The binder covers a patch where a helix-rich stretch of the target meets neighboring strands and loops. The patch mixes greasy side chains with charged ones and exposed backbone, so a good partner has to offer both hydrophobic surface and hydrogen bonds. The target is a DUF1659 domain-containing protein from *Aneurinibacillus*, and the binder is an antibody Fv. Structures and binding effects alike are computed here, and nothing has been tested at the bench.

Target sequence: MSIVTAPESAQLVLVLQDGVDVKGNPRIKRRKLGPIRAAASSQEVYDTASAIASLQSLSFLRAEQVVQTQIEQG

Starting binder, heavy then light chain: VH: EVKLVESGGGLVQPGGSRKLSCAASGFTFSSYLMAWVRQAPGKGPEWVAFISLNNVLIYYADTVTGRFTISRENAKNTLYLEMSSLRSEDTAMYYCARKSNDPRIGKPYDYWGQGTSVTVSS VL: DVVMTQTPLSLPVSLGDQASISCRSSQSLLESDGDTQLHWYLQKPGQSPKLLIYKVSNRFSGVPDRFSGSGSGTDFTLKISRVEAEDLGVYFCSQSDDYTATFGGGTKLEIK

This is the structural model for those sequences.
Amino acid sequence: MSIVTAPESAQLVLVLQDGVDVKGNPRIKRRKLGPIRAAASSQEVYDTASAIASLQSLSFLRAEQVVQTQIEQG
Amino acid sequence: EVKLVESGGGLVQPGGSRKLSCAASGFTFSSYLMAWVRQAPGKGPEWVAFISLNNVLIYYADTVTGRFTISRENAKNTLYLEMSSLRSEDTAMYYCARKSNDPRIGKPYDYWGQGTSVTVSS
Amino acid sequence: DVVMTQTPLSLPVSLGDQASISCRSSQSLLESDGDTQLHWYLQKPGQSPKLLIYKVSNRFSGVPDRFSGSGSGTDFTLKISRVEAEDLGVYFCSQSDDYTATFGGGTKLEIK
């Protein structure tokens, strides 16, 4: 028997800064943009995230790709 | 200057298929988020589908999900809409629309093509 | 989903009159960055919609200063200070987010 893994989905998340909190740490806002094409390169993902982030005024800190992977016995 | 030209419309029977094209010129097509927006006669526009720069993000209106496919070829400056299982309520003028990429303007679709008409009738 | 409601549906005017068109959204359009993505389009007969006003009150390129937009939250107004023949057509308000847009049903500006 072997263990089989398969990605179920990948989500693109914008990580934005909305000022600072009372301690002076960046206040983080996460904006889920939804599922992305599985074969997209990191550069393609970043370029898309950057293009969307540029249309609003909170500082764009980074893009995150959240991958859910199904792990089952084959 | 900025120019978007749609084609591929026409008369089609219910259950039929069509592929629309939009030729872009006068701007760097690969740098813009794009959409299809349709307008039934006498009605306001209705957003149909959205595609990001490199086919990374794609969204559809609930009314077309599973029946329509948006795609783009950046090397050819062309946006596409493949439509299948067409219904009478899909009858509309179909516009290719460019989302602004200027932070001062924000999020509107700033330039639209002339449209191509799709009529679904038996 | 955001519903955009325009009044009136038809607005007959004489040339030179002031015109006022209302748009109401089913929820606040104020975003967390302080922007309000409420826009106005003009569709002249036989043409596609053209962007007129972006973010409530900003005139798009080439739009005459007789057009002004105002409002906040859920209530917005487009005003034309002196209607000219070239202003005739159907006006749509619209809200935008990252991917989508929704539009009002339109207000037809026409000569009485």
């Amino acid at each position: 028997m072997s263990i089989v893994t398969a990605p179920e989905s990948a989500q693109l998340v914008l990580v934005l800064q909305d000022g600072v909190d009372v301690k002076g740490n960046p206040r983080i806002k996460r904006r889920k943009l939804g599922p992305i094409r599985a074969a997209a390169s990191s550069q393609e993902v970043y370029d898309t995230a950057s293009a969307i982030a540029s249309l609003q005024s909170l500082s764009f800190l980074r893009a995150e790709q959240v991958v859910q992977t199904q792990i089952e016995q084959g | 200057e900025v120019k978007l030209v749609e084609s591929g419309g026409g008369l089609v029977q219910p259950g039929g298929s069509r592929k629309l094209s939009c030729a872009a010129s006068g701007f760097t097509f690969s740098s813009y988020l794009m959409a299809w927006v349709r307008q039934a006669p006498g009605k306001g526009p209705e957003w149909v589908a959205f595609i990001s720069l490199n086919n990374v993000l794609i969204y559809y209106a609930d009314t077309v999900t599973g029946r329509f496919t948006i795609s783009r070829e950046n090397a050819k400056n062309t946006l596409y809409l493949e439509m299948s299982s067409l219904r009478s309520e899909d009858t509309a003028m179909y516009y290719c629309a460019r989302k602004s990429n200027d932070p001062r303007i924000g999020k509107p679709y700033d330039y639209w093509g002339q449209g191509t008409s799709v009529t679904v009738s038996s | 989903d955001v519903v955009m409601t325009q009044t009136p549906l038809s607005l007959p005017v004489s040339l030179g009159d002031q015109a006022s068109i209302s748009c109401r959204s089913s929820q606040s359009l104020l975003e967390s960055d302080g922007d309000t993505q409420l826009h106005w389009y003009l569709q002249k007969p036989g043409q596609s919609p053209k962007l007129l006003i972006y973010k409530v009150s900003n005139r798009f390129s080439g739009v005459p200063d007789r057009f002004s937009g105002s409002g906040s939250g859920t209530d917005f107004t487009l005003k034309i200070s002196r209607v000219e023949a070239e202003d005739l057509g159907v006006y749509f308000c619209s809200q935008s987010d990252d991917y989508t847009a929704t539009f009002g049903g339109g207000t037809k500006l026409e000569i009485k």

Numbering runs sequentially along each chain. At the start, heavy-chain CDR-H2 did much of the work: L53 sat on target D47 and A51, V56 and L57 lay over target I36 and T48, and the Y59 side chain hydrogen-bonded to the target backbone at L33 and G34. In the light chain, D33 hydrogen-bonded with target S57, and D98 formed a salt bridge with target R31. This starting binder was the first baseline.

### Design 1: heavy 57 and 106, light 32 and 33

Looking at heavy-chain L57→D/G106→A with light-chain S32→T/D33→E, the predicted binding verdict was strongly unfavorable. Heavy-chain L57 had rested on target L12, L33, I36 and T48, and light-chain D33 had held target S57. The model no longer placed the altered residues reliably. A plausible reason is that aspartate at heavy-chain 57 put a negative charge among greasy target residues, though four mutations came together. The baseline stayed.

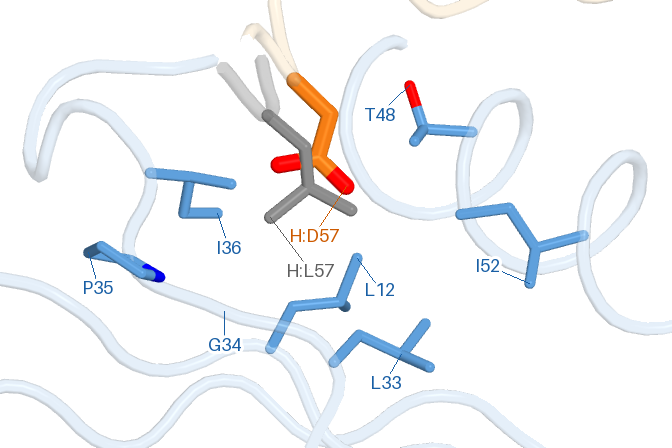
Heavy-chain L57→D, with the old side chain in gray, the new one in orange and target residues including L12, L33, I36 and T48 in blue. The close-ups each come from a single predicted structure, whose polar contacts are dashed; some don't hold up in repeat predictions, and the text doesn't count them.

### Design 2: heavy 54 and 103, light 98 and 99

Predicted affinity for the target following heavy-chain N54→W/P103→S with light-chain D98→L/Y99→H, with the baseline as reference, increased. W54 kept the backbone hydrogen bond to target R37 and the contact with target E44. Light-chain L98 gave up the salt bridge with target R31 but still lay against target I52, while H99 lost its predecessor's hold on target L33. Leucine may simply suit greasy I52 better than a charged aspartate, but the four mutations can't be separated. All four were carried forward into a new baseline.

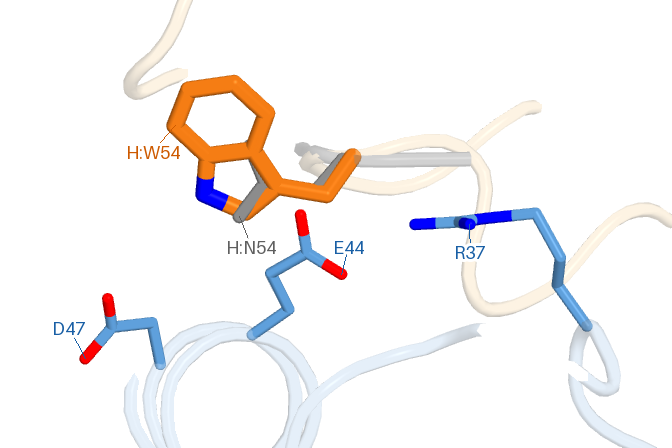
Heavy-chain N54→W beside target R37, E44 and D47.

### Design 3: heavy 59 and 103, light 35 and 97

Applied to the baseline, heavy-chain Y59→P/S103→E with light-chain D35→S/D97→R was predicted to disfavor binding. E103 picked up contacts with target Q56 and S57, but P59 lost the hydrogen bond from the Y59 side chain to the target L33 backbone. Heavy-chain L53 also let go of target D47 and T48. Proline has no side-chain group for hydrogen bonding, which probably contributed. The baseline was unchanged.

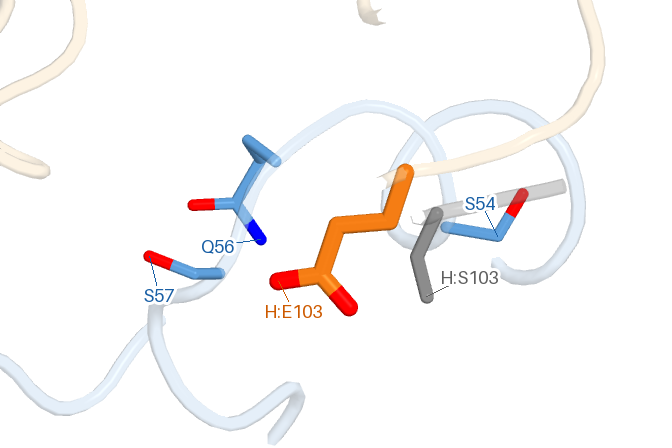
Heavy-chain S103→E near target S54, Q56 and S57.

### Design 4: heavy 56, light 98

Versus the baseline, the heavy-chain V56→F/light-chain L98→V variant was probably the weaker binder, according to the model. F56 reached target R37 and A40, yet lost V56's contact with target V45 and its backbone-to-backbone hydrogen bond with target R37. Light-chain V98 stayed on target I52. The likely inference is that phenylalanine was too bulky to keep valine's backbone position. Neither mutation was kept.

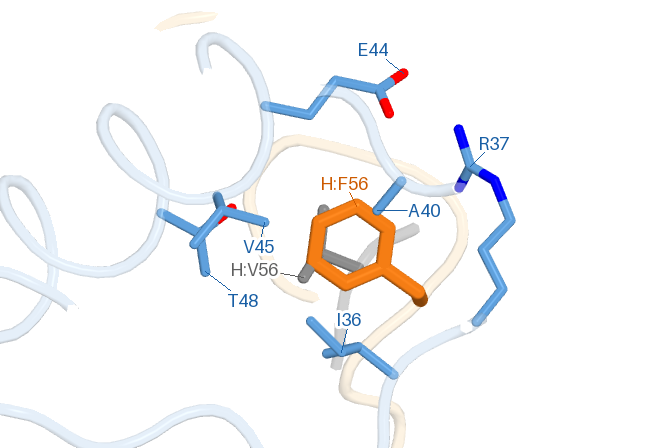
Heavy-chain V56→F against target I36, R37, A40, E44, V45 and T48.

### Design 5: heavy 53 and 57

With heavy-chain L53→K/L57→F, the binder was expected to bind much less tightly. L53 had covered target D47, T48 and A51, with a backbone hydrogen bond to T48, and L57 had covered target L12, L33, I36 and T48. Neither replacement settled into a trustworthy position. Lysine's charge probably sat poorly beside target A51, even with acidic D47 nearby. The baseline stood.

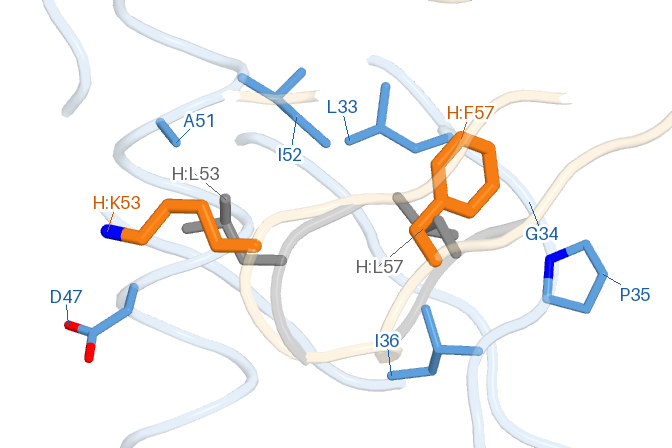
Heavy-chain L53→K and L57→F, with target D47, A51, L33 and I36 among the residues drawn.

### Design 6: heavy 53 and 99, light 33 and 98

Judged against the baseline, heavy-chain L53→R/K99→R with light-chain D33→E/L98→M conferred greatly diminished predicted binding to the target. The old residues had touched four separate places: target A51 and its neighbors, L55, S57 and I52. The model gave no dependable placement for any of the new ones. Arginine at heavy-chain 53 again swapped a greasy side chain for a long charged one, a likely but unproven culprit. None of the four was retained.

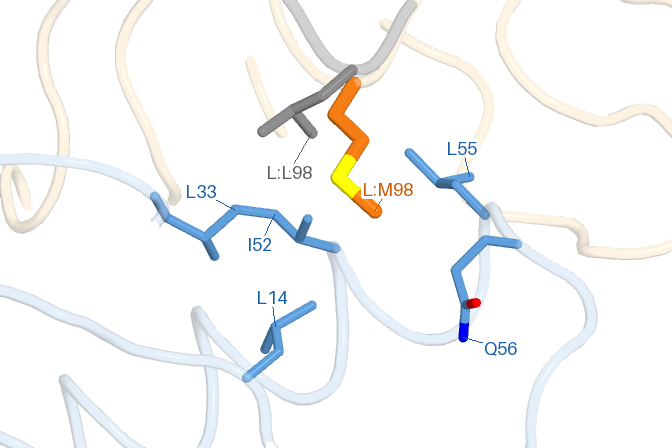
Light-chain L98→M near target I52, L55 and Q56.

### Design 7: heavy 33, 56 and 59

Looking at heavy-chain L33→K/V56→P/Y59→Q, the predicted binding verdict was strongly unfavorable. Heavy-chain L33 had packed against target I52, V56 had paired with the target R37 backbone, and Y59 had bonded to the target L33 backbone. Confidence in all three contacts vanished. Lysine's charge facing greasy I52 is one probable problem, but the design doesn't isolate it. The baseline held.

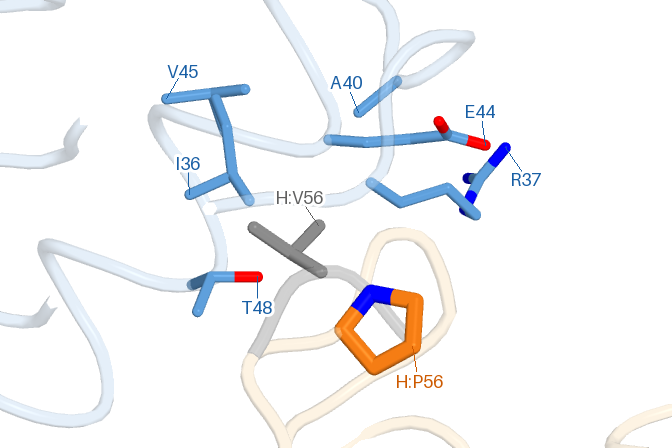
Heavy-chain V56→P, laid onto the earlier design's pose, beside target I36, R37, E44 and T48.

### Design 8: heavy 33, 59 and 100

Predicted affinity for the target following heavy-chain L33→I/Y59→R/S100→W, with the baseline as reference, decreased. Yet I33 stayed on target I52, and the R59 side chain hydrogen-bonded to the target backbone at both L33 and P35. W100 made only glancing contact with target L55, and neighboring K99 lost its own contact there. These contacts don't clearly explain the result. All three mutations were dropped.

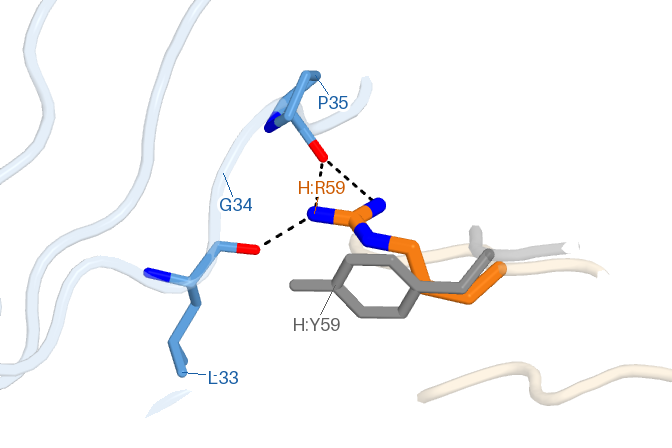
Heavy-chain Y59→R beside target L33, G34 and P35.

### Design 9: heavy 55, 57, 59 and 103

Applied to the baseline, heavy-chain N55→L/L57→W/Y59→S/S103→R was predicted to disfavor binding strongly. W57 gained a side-chain hydrogen bond to the target L33 backbone and touched target I52, but left L12 and T48. S59 made no lasting contact, and L53 lost target D47 and T48. Serine is probably too short to replace tyrosine's reach at position 59. The baseline remained in place.

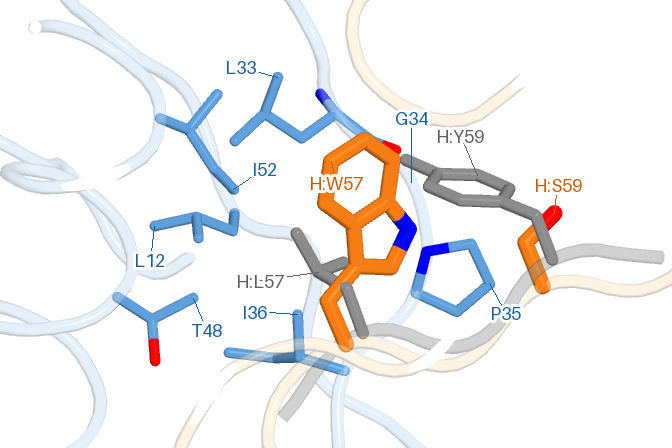
Heavy-chain L57→W and Y59→S around target L12, L33, I36, T48 and I52.

### Design 10: heavy 55, light 32

Versus the baseline, the heavy-chain N55→E/light-chain S32→Y variant was probably the stronger binder, according to the model. E55 grazed target R37 much as N55 had. Light-chain S32 had only brushed the target, whereas Y32 spread over target L16, K29, R31 and L58 and hydrogen-bonded with Q56. The large aromatic ring likely covers surface that serine leaves open. Both mutations joined the baseline.

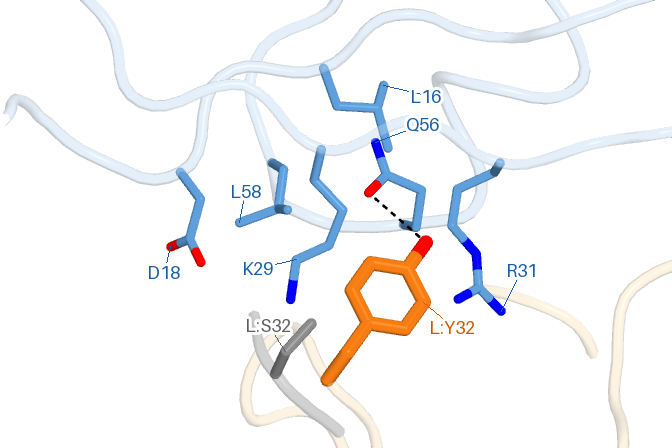
Light-chain S32→Y among target L16, K29, R31, Q56 and L58.

### Design 11: heavy 57, light 98

With heavy-chain L57→M/light-chain L98→S, the binder was expected to bind about as tightly. M57 touched target L33, G34, I36 and T48, more than L57 did in this baseline. Light-chain S98, in contrast, only skimmed target I52 and L55. Methionine's gains may have offset what the small, polar serine gave up. With no predicted advantage, the pair was not adopted.

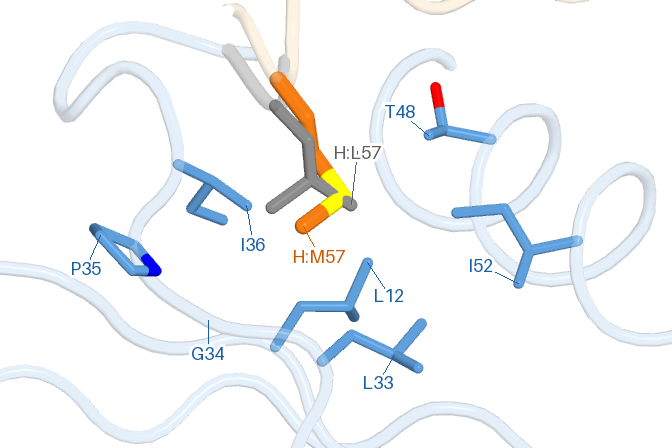
Heavy-chain L57→M facing target L33, G34, I36 and T48.

### Design 12: heavy 33 and 59, light 33

Judged against the baseline, heavy-chain L33→Y/Y59→V with light-chain D33→Y conferred greatly diminished predicted binding to the target. Light-chain D33 had bonded to target S57 through both its backbone and its side chain, and none of the three new residues could be placed with confidence. Tyrosine is far bulkier than aspartate and may not fit in its place, though the other two mutations could share the blame. The baseline was left alone.

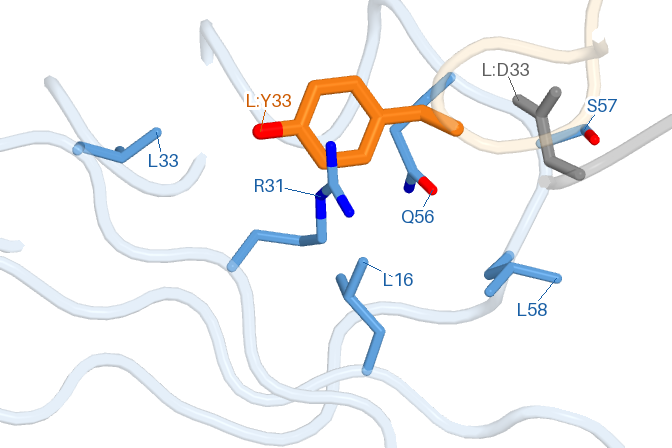
Light-chain D33→Y, laid onto the earlier design's pose, near target Q56, S57 and L58.

### Design 13: heavy 53 and 99, light 32

Looking at heavy-chain L53→H/K99→F with light-chain Y32→E, the predicted binding verdict was unfavorable. H53 lost the backbone hydrogen bond to target T48, and F99 lost target L55. Light-chain E32 merely skirted target D18 and K29, without Y32's broad contacts or its bond with Q56. Glutamate has no ring to cover that surface, a probable part of the loss. The three mutations were set aside.

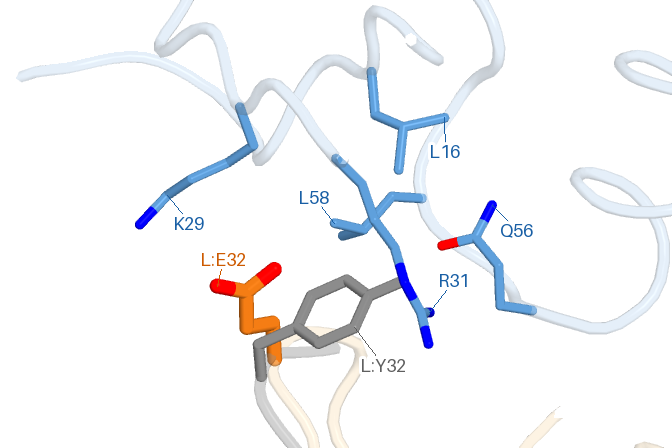
Light-chain Y32→E near target L16, K29, R31, Q56 and L58.

### Design 14: heavy 59, 100 and 101

Predicted affinity for the target following heavy-chain Y59→R/S100→H/N101→Q, with the baseline as reference, increased. The R59 side chain bonded to the target backbone at L33 and P35 and lay on P35. Q101 gained a backbone hydrogen bond to target S54 and firmer contact with L55, while H100 touched nothing steadily. Glutamine's extra length over asparagine may help it reach L55. R59 had also appeared in the weaker design 8, so it can't claim the credit alone. All three mutations entered the baseline.

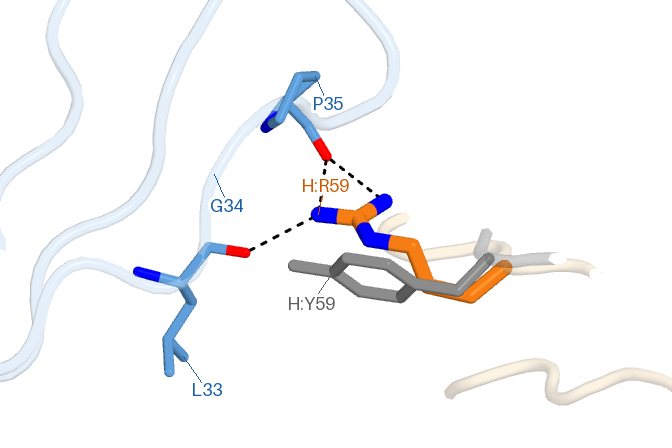
Heavy-chain Y59→R with target L33, G34 and P35.

### Design 15: heavy 59, light 33

Applied to the baseline, heavy-chain R59→K/light-chain D33→L was predicted to disfavor binding. K59 kept the bond to the target L33 backbone but lost P35. Light-chain L33 lost the hydrogen bonds with target S57, and neighboring Y32 gave up target L16, R31 and Q56. Leucine's side chain can't hydrogen-bond, a likely factor. The baseline kept R59 and D33.

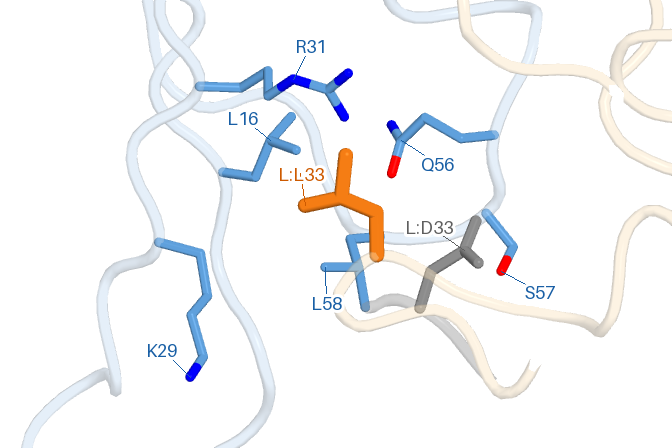
Light-chain D33→L near target S57, L58 and Q56.

### What this target wants from a binder

The overall best was design 14, predicted to bind far better than the starting binder.

Final binder, heavy then light chain: VH: EVKLVESGGGLVQPGGSRKLSCAASGFTFSSYLMAWVRQAPGKGPEWVAFISLWEVLIRYADTVTGRFTISRENAKNTLYLEMSSLRSEDTAMYYCARKHQDSRIGKPYDYWGQGTSVTVSS VL: DVVMTQTPLSLPVSLGDQASISCRSSQSLLEYDGDTQLHWYLQKPGQSPKLLIYKVSNRFSGVPDRFSGSGSGTDFTLKISRVEAEDLGVYFCSQSDLHTATFGGGTKLEIK

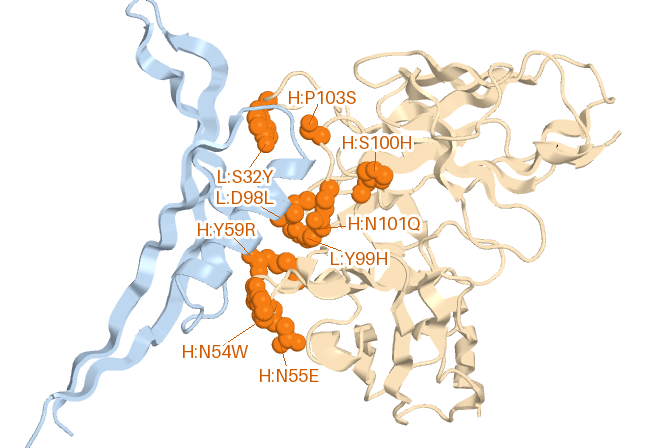
The whole final complex, with the target in pale blue, the binder in pale orange and the side chains changed from the start as orange spheres.

The predictions favor a greasy heavy-chain core. Leucine at 53 serves target T48 and A51, and every design with lysine, arginine or histidine there fared worse. Position 57 seems to want a flexible, medium-sized hydrophobic residue: methionine appeared in an equal design, while aspartate, phenylalanine and tryptophan appeared only in much weaker ones. Leucine at 33 and valine at 56 also look worth keeping, since no design that replaced either improved.

Around that core, the predictions favor hydrogen bonds to exposed target backbone. Heavy-chain 59 needs a side chain that can reach L33 and preferably P35; arginine does so in the best design, though its value seems to depend on its company. In the light chain, aspartate at 33 suits target S57, and glutamate, tyrosine and leucine all came with losses. An aromatic tyrosine at 32 suits the surface around K29, R31 and L58.

Light-chain 98 looks more forgiving: leucine rests on target I52, but serine appeared in an equal design. The main things to avoid are charge in the greasy core, bulk at heavy-chain 56, and short or non-bonding side chains at heavy-chain 59. Because mutations always arrived in groups, these are leanings rather than rules.